# Fitting a minibinder to 7,8-dihydroneopterin aldolase

How does a small helical protein grip a surface where aromatic rings lie among hydroxyl groups and charges? It must cover the oily parts without leaving buried polar groups unpartnered. This site on 7,8-dihydroneopterin aldolase from Chloroflexota poses that problem, across helices and adjoining loops, to a 91-residue minibinder.

Target sequence: MDKIIISDLQTTGIIGVKHPERDKPQILFINLTLFLDLRKAGVSDSIADTVNYATIARTVSEQVSNTQYHTVEALAEHLSKYLLTSFPLEAVRIRVEKPKKVSNTARVGVEIFRRKSAR

Starting binder sequence: SRRAERREVERGAERVLRRFARRIPGLDPRAAAAQFLHAFEVFGGPERFVVGALVAALDNKHGLSDPLYDALARELRRALRRILRRYRRRQ

This is the structural model for those sequences.
Amino acid sequence: MDKIIISDLQTTGIIGVKHPERDKPQILFINLTLFLDLRKAGVSDSIADTVNYATIARTVSEQVSNTQYHTVEALAEHLSKYLLTSFPLEAVRIRVEKPKKVSNTARVGVEIFRRKSAR
Amino acid sequence: SRRAERREVERGAERVLRRFARRIPGLDPRAAAAQFLHAFEVFGGPERFVVGALVAALDNKHGLSDPLYDALARELRRALRRILRRYRRRQ
């Protein structure tokens, strides 16, 4: 299936269970793969059949700023629901990473894949 | 009943969206209200997520992030939030 790629979206958010993590925003790194049929957009030349990259990047950043999940897993799950609800996508792959909490790693995080519900 | 409640949310959203259709070219109030209901069913909870999801969908389709629409988008967000607050007060 065709896909739109938004790489290394950097935004600020609060992630963590305890202070000081919850007191200090962290830079989060988000990578999105958005699955949809791009042939419809190419044939119709209609924005209604595709998605606006700028809108997605901006609103994902707003979602991160407006949430305070304890874990990157919960944030990724929320973002998947948000994207699938707001945009005409068949599926999303989302990677959310935060600065390392352990020595020897630069970042840690999760990557999930979610399909649009048939219902 | 849950079906009646969903219809009430959808009708309220359509009424609001019809007021804004004159200022947002190409807006289909009925289709947008159905999207609002869907977001309400998905998130169920905080009104900011439900309203945010609809406004993002409309921005994607109609370009509401253009600075010319800043005041309009804020006005629309407020009107949609009022629908959800009325509904939740009755619960």

Every structure and binding verdict here comes from computation rather than experiment. Each step mutates the working design, the best variant so far, and is judged against it. Residues belong to the binder unless marked as the target's.

## Step 1: G52L

Problem: What does G52L do to the predicted strength of the complex?

Solution: It weakens it greatly. Gly52, in helix 3, only grazes target Tyr82, and the leucine variant has no reliable docking position. The helix may lie too close to the target here to admit a bulky side chain.

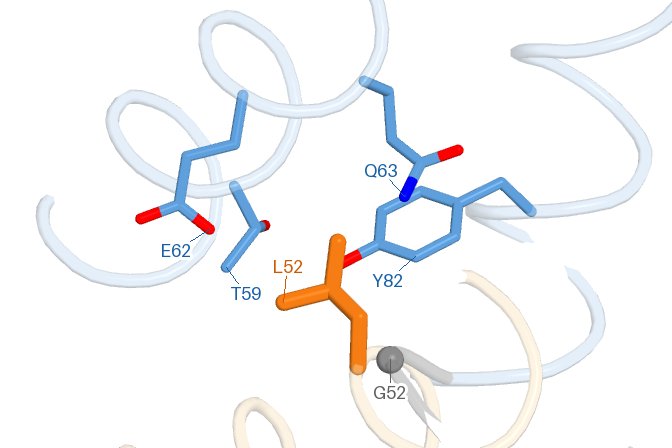
G52L overlaid on the earlier pose, with the old residue gray, the new one orange, and target Thr59, Glu62, Gln63 and Tyr82 blue. Here and below, any dashes link polar atoms that lie close in one sampled model; the text follows the consensus of the predictions, so the two can differ.

## Step 2: F43S and K61L

Problem: Do F43S and K61L reduce the binder's modelled hold?

Solution: Yes, sharply. Phe43, in helix 2, rests against target Lys81, Tyr82 and Thr85, while Lys61, in helix 3, brushes target Ile47 and Ala48. No trustworthy complex emerges. Losing the ring's broad surface is a plausible cause, though the mutations are not separated.

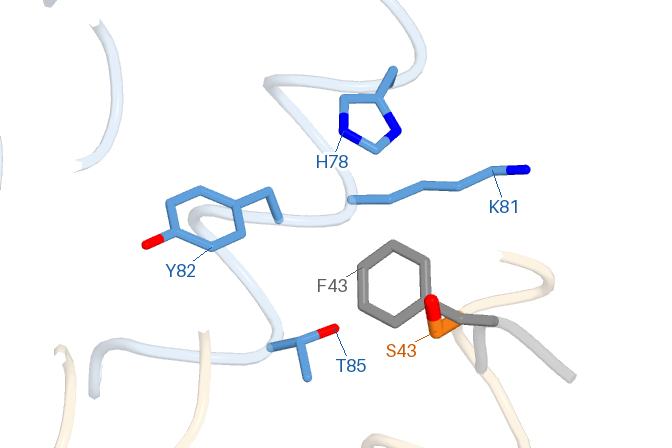
F43S overlaid on the earlier pose, beside target Lys81, Tyr82 and Thr85.

## Step 3: R48Q

Problem: Which direction does predicted binding move with R48Q?

Solution: Downward. Arg48, in helix 3, makes only glancing contact with target Asn66, yet the shorter, neutral glutamine leaves the binder's placement uncertain. So faint a contact does not explain the loss.

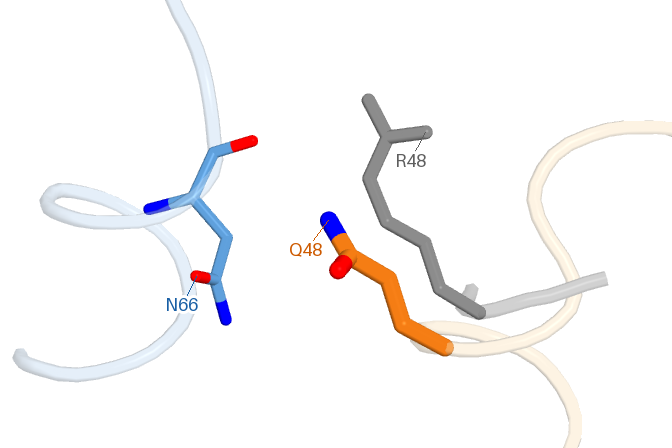
R48Q overlaid on the earlier pose, beside target Asn66.

## Step 4: F43D and N60S

Problem: Would you expect F43D and N60S to destabilise the complex?

Solution: Yes, severe destabilisation is predicted. Asn60, in helix 3, hydrogen-bonds to the target backbone at Thr50 and Asn52 and lies against target Val51 and Phe87. The variant cannot be placed reliably. Serine may fall short of that loop, while aspartate puts a charge where Phe43 supplies nonpolar packing.

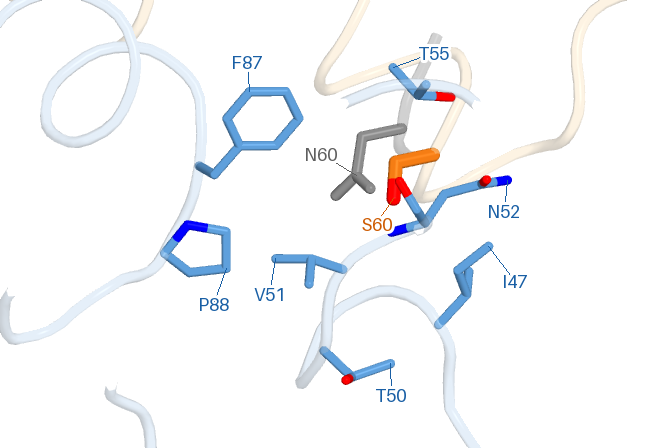
N60S overlaid on the earlier pose, near target Thr50, Val51, Asn52 and Phe87.

## Step 5: V42W, F49Y and K61N

Problem: How do V42W, F49Y and K61N affect the computed favourability of binding?

Solution: It falls steeply. Phe49, in helix 3, leans on target Thr67 and His78; Val42, in helix 2, skims target Thr85; and Lys61 is peripheral. No dependable arrangement results. Tryptophan's bulk or tyrosine's hydroxyl could crowd the interface.

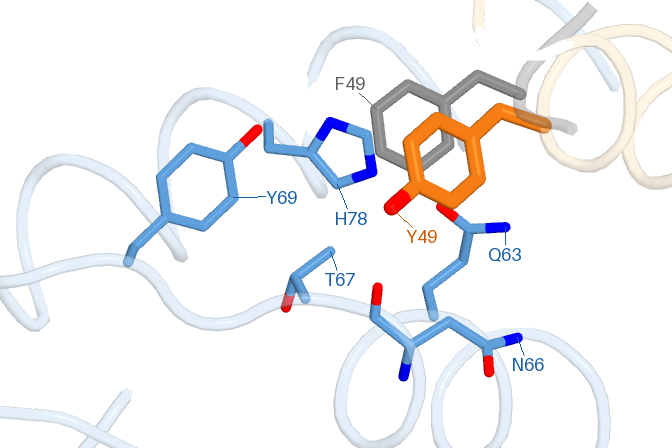
F49Y overlaid on the earlier pose, near target Thr67 and His78.

## Step 6: R48K and K61D

Problem: Would R48K and K61D hurt how the binder sticks?

Solution: Yes, they are predicted to hurt badly. One keeps a positive charge near target Asn66, and the other reverses a charge near target Ile47 and Ala48. Docking becomes uncertain, which the light original contacts do not account for.

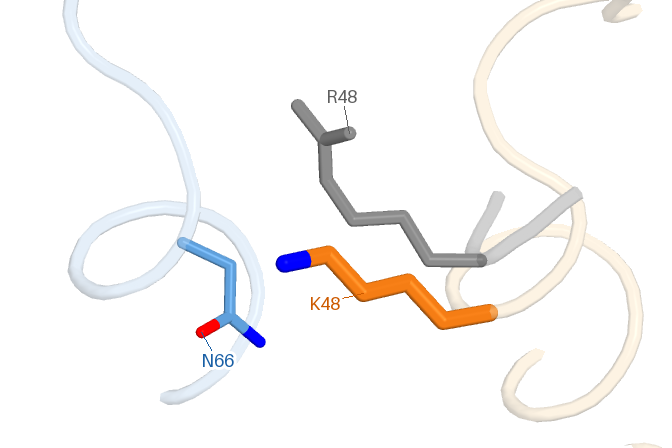
R48K overlaid on the earlier pose, beside target Asn66.

## Step 7: F49A, N60Q and K61Q

Problem: What do F49A, N60Q and K61Q do to the predicted strength of the complex?

Solution: They strengthen it, and all three enter the working design. Ala49 gives up the ring's packing and only skims target Gln63, His78 and Tyr82. Gln60 keeps the backbone hydrogen bonds and adds packing against target Asn52, while Gln61 has no lasting contact.

Elsewhere, Arg48 gains a backbone hydrogen bond with target Gln63, although Ala53 loses its bond to target Ser86 and Ala57 its packing there. A smaller residue 49 may let helix 3 settle differently, but this step alone cannot assign credit.

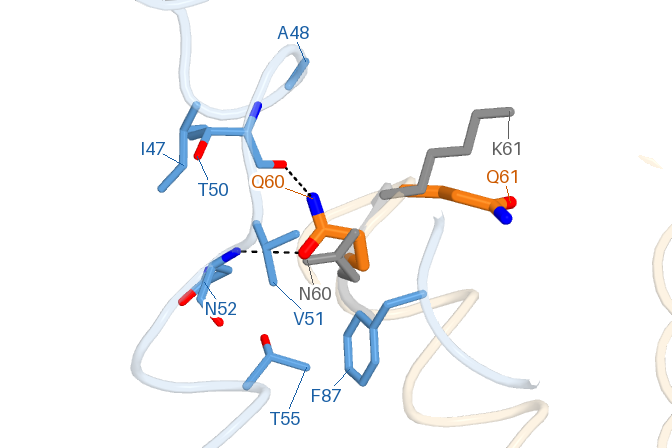
N60Q and K61Q near target Ile47, Ala48, Thr50, Val51 and Asn52.

## Step 8: A49F, A53P and D59E

Problem: Do A49F, A53P and D59E loosen the modelled hold?

Solution: Yes, drastically. In helix 3, Ala53 meets target Tyr82 through packing and a backbone hydrogen bond, and Asp59 hydrogen-bonds to target Thr55. The variant finds no convincing fit. Proline may distort the helix, while the restored ring and longer acid may add strain.

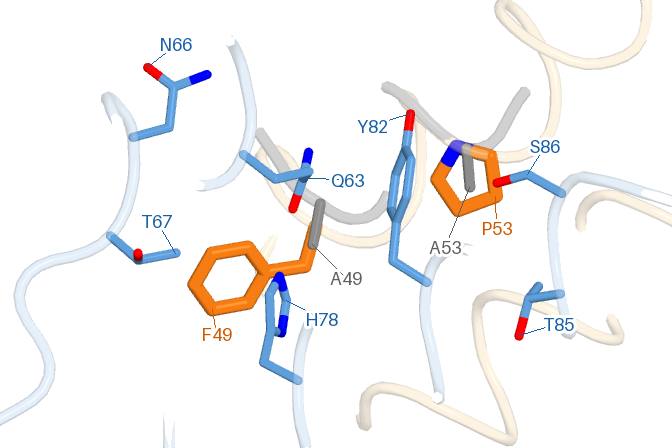
A53P and A49F near target Thr67, His78, Tyr82 and Ser86.

## Step 9: F43Q and A57R

Problem: Which way does predicted binding move with F43Q and A57R?

Solution: Far downward. Phe43 now covers target His78, Lys81, Tyr82 and Thr85, and Ala57, in helix 3, just reaches target Ser86. The variant's position is unresolved. Glutamine probably replaces the ring poorly, and arginine may be too large for its spot.

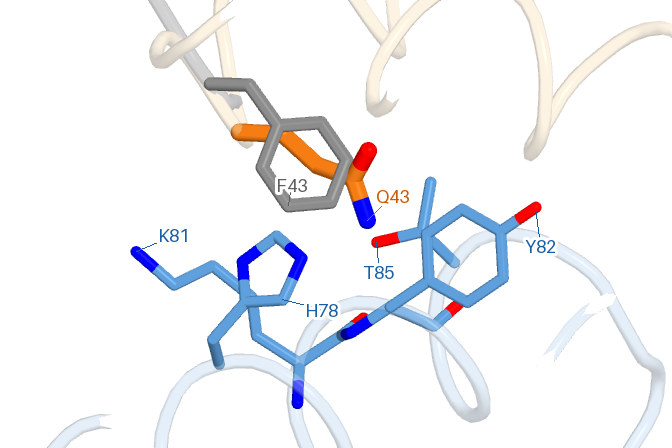
F43Q overlaid on the earlier pose, beside target His78, Lys81, Tyr82 and Thr85.

## Step 10: A53S

Problem: Would you expect A53S to destabilise the complex?

Solution: No, the complex is predicted to be more stable, and Ser53 joins the working design. It keeps alanine's packing and backbone hydrogen bond with target Tyr82 and adds a hydrogen bond to target Ser86. The gain likely comes from offering that hydroxyl a partner with very little extra bulk.

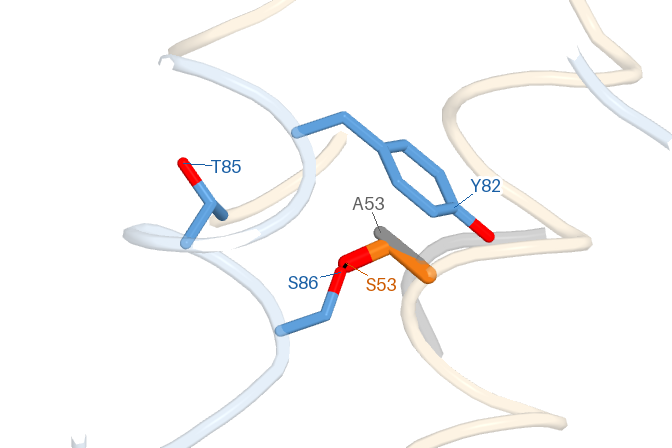
A53S beside target Tyr82, Thr85 and Ser86.

## Step 11: F43S and A57N

Problem: How do F43S and A57N affect the computed favourability of binding?

Solution: It drops a long way. Serine removes the ring from the patch around target Tyr82, asparagine enlarges the residue beside target Ser86, and no reliable complex remains. Every Phe43 replacement fares poorly, suggesting that the ring matters, though each has a companion mutation.

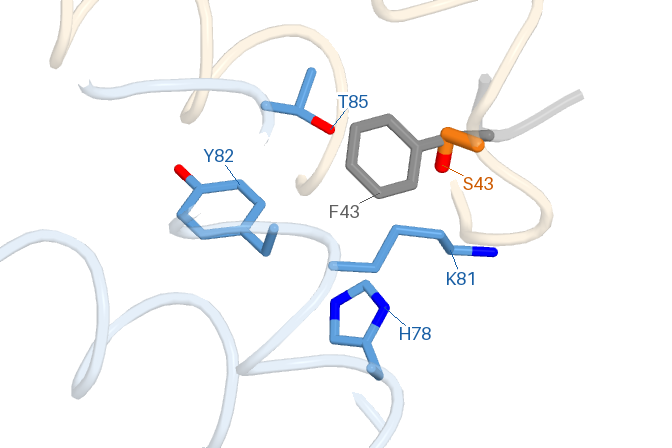
F43S overlaid on the earlier pose, near target His78, Lys81, Tyr82 and Thr85.

## Step 12: A57I

Problem: Would A57I hurt how the binder sticks?

Solution: Yes, it is predicted to hurt. Isoleucine makes fuller contact with target Ser86, and Gln60 gains packing against target Asn52, but both Ala56 and Gln60 lose their packing with target Phe87. The branched side chain may prop helix 3 away from a more valuable hydrophobic contact.

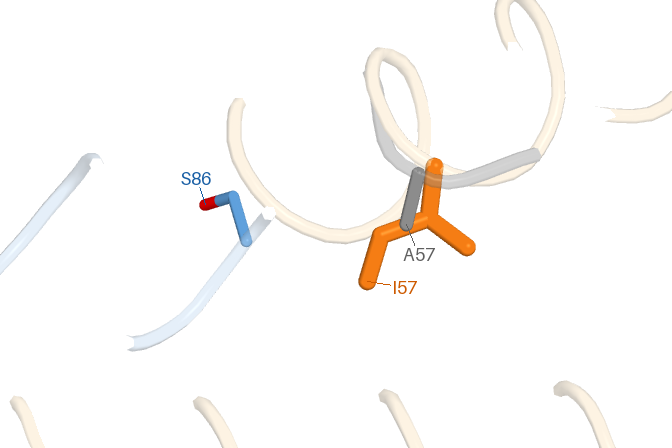
A57I beside target Ser86.

## Step 13: A4E, S53A and Y69R

Problem: What do A4E, S53A and Y69R do to the predicted strength of the complex?

Solution: They weaken it greatly. Position 4, in helix 1, has no persistent contact either way. Ala53 forfeits the hydrogen bond to target Ser86. Tyr69, in helix 4, lies against target Arg58 and Glu62 and hydrogen-bonds to the latter; Arg69 keeps only the contact with target Arg58, bringing like charges together.

Asp66 and Asp70 lose their salt bridges to that target arginine, while Asp59 gains one. Undoing step 10 probably contributes, but the other mutations' shares are unknown.

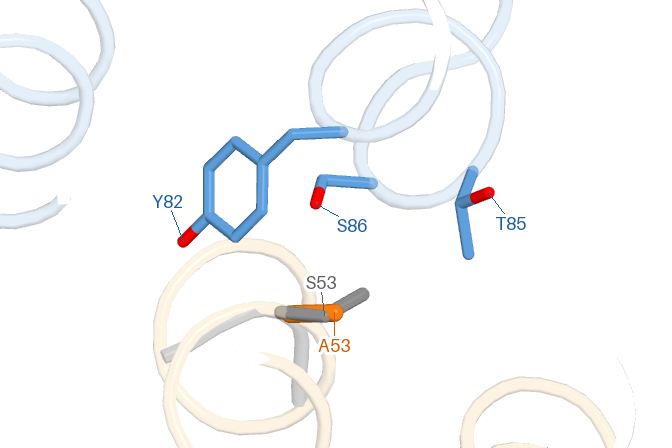
S53A beside target Tyr82, Thr85 and Ser86.

## Step 14: A56N

Problem: Does A56N reduce the modelled hold?

Solution: Yes, severely. Ala56, in helix 3, nestles against target Thr59 and Phe87, and with asparagine the binder has no well-defined placement. A polar amide probably fits badly in a space suited to a methyl group.

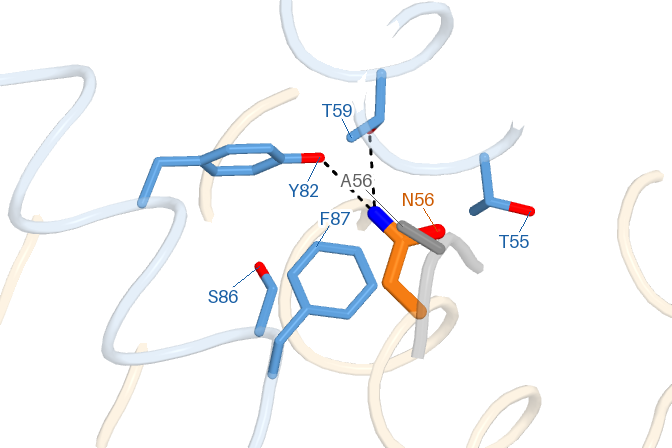
A56N among target Thr55, Thr59, Tyr82 and Phe87.

## Step 15: A56L

Problem: Which direction does predicted binding move with A56L?

Solution: Steeply downward. Leucine keeps the side chain facing target Thr59 and Phe87 nonpolar, yet docking is again unreliable. Since polar and oily replacements both suffer, size is the likelier constraint.

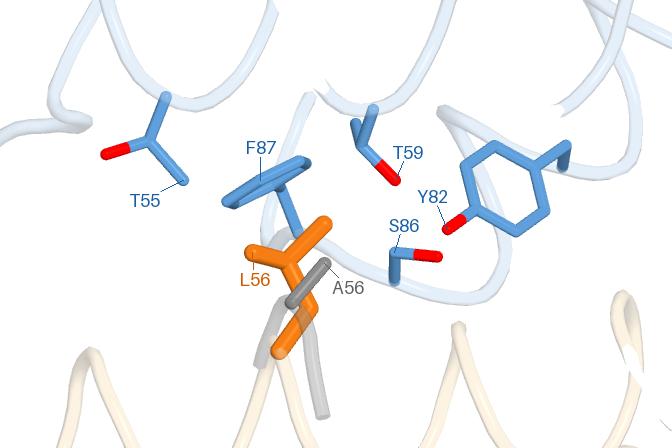
A56L among target Thr55, Thr59, Tyr82 and Phe87.

## Step 16: R48N, S53H and Y69S

Problem: Would you expect R48N, S53H and Y69S to destabilise the complex?

Solution: Yes, a large loss of stability is predicted. Arg48 engages target Gln63 and Asn66, Ser53 target Tyr82 and Ser86, and Tyr69 target Arg58 and Glu62. No credible arrangement survives their replacement. Histidine may crowd its site while the two shorter residues lose reach.

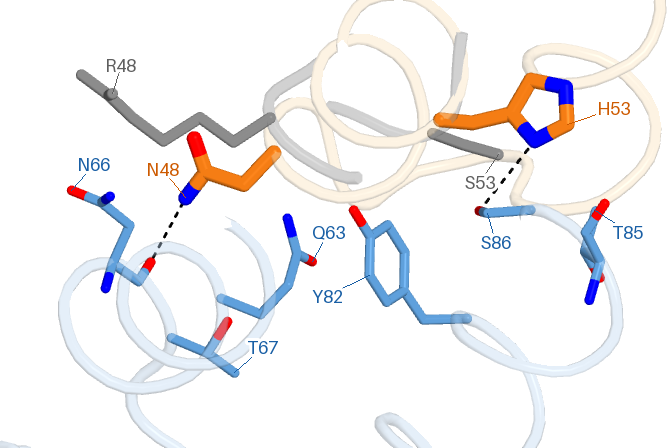
S53H and R48N near target Gln63, Asn66, Tyr82 and Ser86.

## Step 17: A39F and Q60N

Problem: How do A39F and Q60N affect the computed favourability of binding?

Solution: It goes down. In helix 2, Phe39 turns a faint contact with target Thr85 into packing against it and target Ser86, but Val42 slips off target Lys81 and Phe43 off target His78. Gln60 currently bonds to the target backbone at Ile47, Thr50 and Asn52; the shorter Asn60 keeps only the last. Either mutation could be responsible.

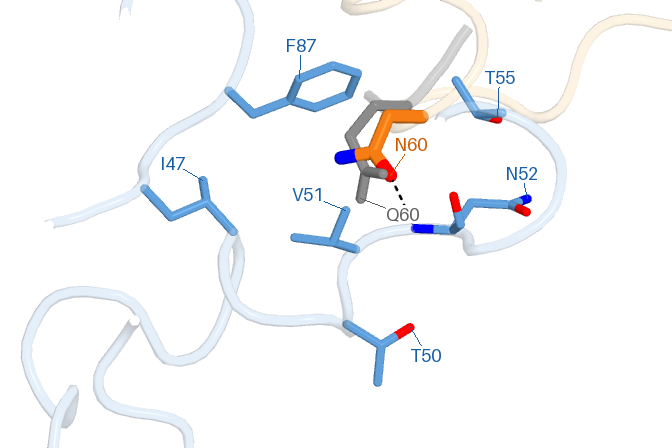
Q60N near target Ile47, Thr50, Val51, Asn52 and Phe87.

## Step 18: A49F

Problem: Would A49F hurt how the binder sticks?

Solution: Yes, it is predicted to hurt greatly. The ring regains its packing against target Thr67 and His78, but Arg48 loses its backbone hydrogen bond with target Gln63. This isolated reversal supports the inference that a small residue 49 seats helix 3 better, despite making less contact itself.

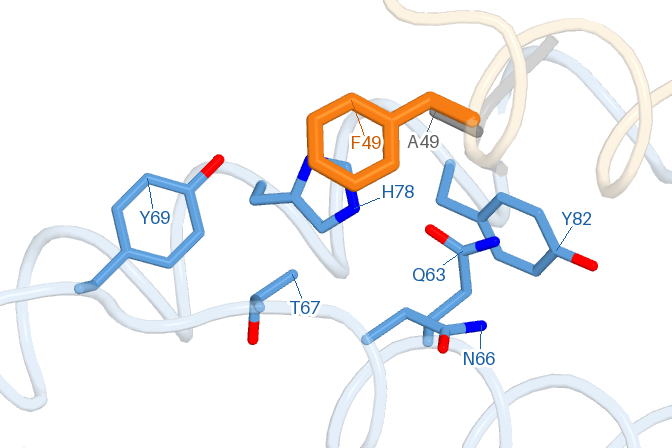
A49F near target Gln63, Thr67, His78 and Tyr82.

## Step 19: Q60F and Y69R

Problem: What do Q60F and Y69R do to the predicted strength of the complex?

Solution: They strengthen it, and both enter the working design. Phe60 surrenders glutamine's hydrogen bonds to the target backbone, keeps contact with target Val51 and Phe87, and extends to target Pro88, a nonpolar cluster well suited to a ring.

As in step 13, Arg69 loses the bond to target Glu62 and sits against the like-charged target Arg58, whose salt bridging shifts from Asp66 and Asp70 to Asp59. Hydrophobic packing may outweigh the polar losses, but neither mutation is tested alone.

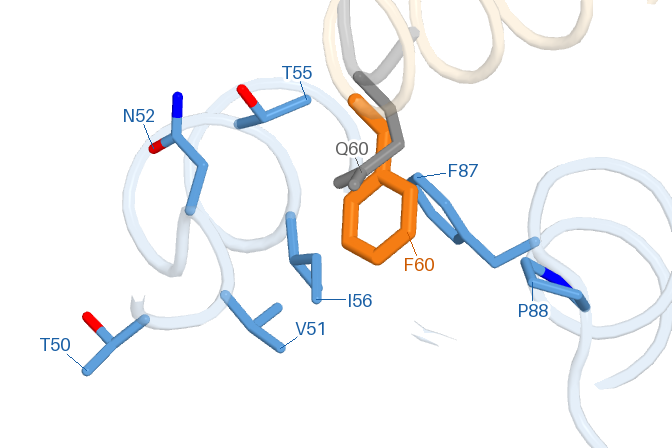
Q60F near target Val51, Phe87 and Pro88.

## What this target wants from a binder

The best design overall comes from step 19. It carries F49A, A53S, N60F, K61Q and Y69R relative to the start, and its predicted binding is far better.

Final binder sequence: SRRAERREVERGAERVLRRFARRIPGLDPRAAAAQFLHAFEVFGGPERAVVGSLVAALDFQHGLSDPLRDALARELRRALRRILRRYRRRQ

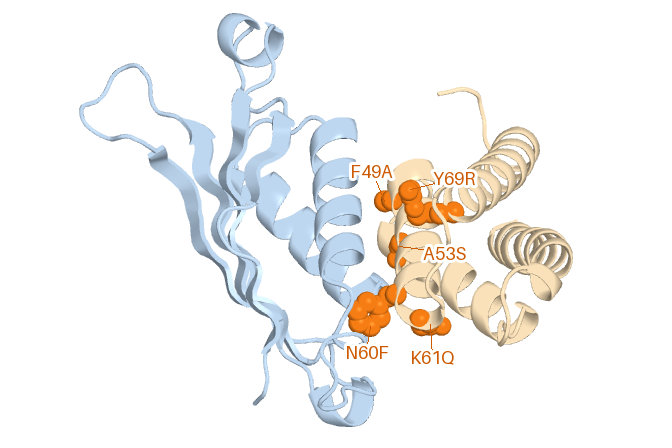
The whole final complex, with the target pale blue, the binder pale orange, and side chains that differ from the start as orange spheres.

The predictions favor a closely seated helix 3 supported by aromatic side chains. Phe43 covers target His78, Lys81, Tyr82 and Thr85, with Val42 alongside, while Phe60 meets target Val51, Phe87 and Pro88. Glutamine also appears workable at position 60, bonding to the target's loop backbone.

Among polar contacts, they favor a small hydroxyl at position 53 for target Ser86 and arginine at 48 beside target Gln63 and Asn66. The best design also keeps Asp59 paired with target Thr55 and Arg58. Gln61 and Arg69 are present without evidence of a benefit of their own.

The predictions argue against trading Phe43 for a polar residue, and most directly against adding bulk at Ala49, Gly52, Ala56 or Ala57. At these positions, small residues appear to let the rest of the interface close against the target.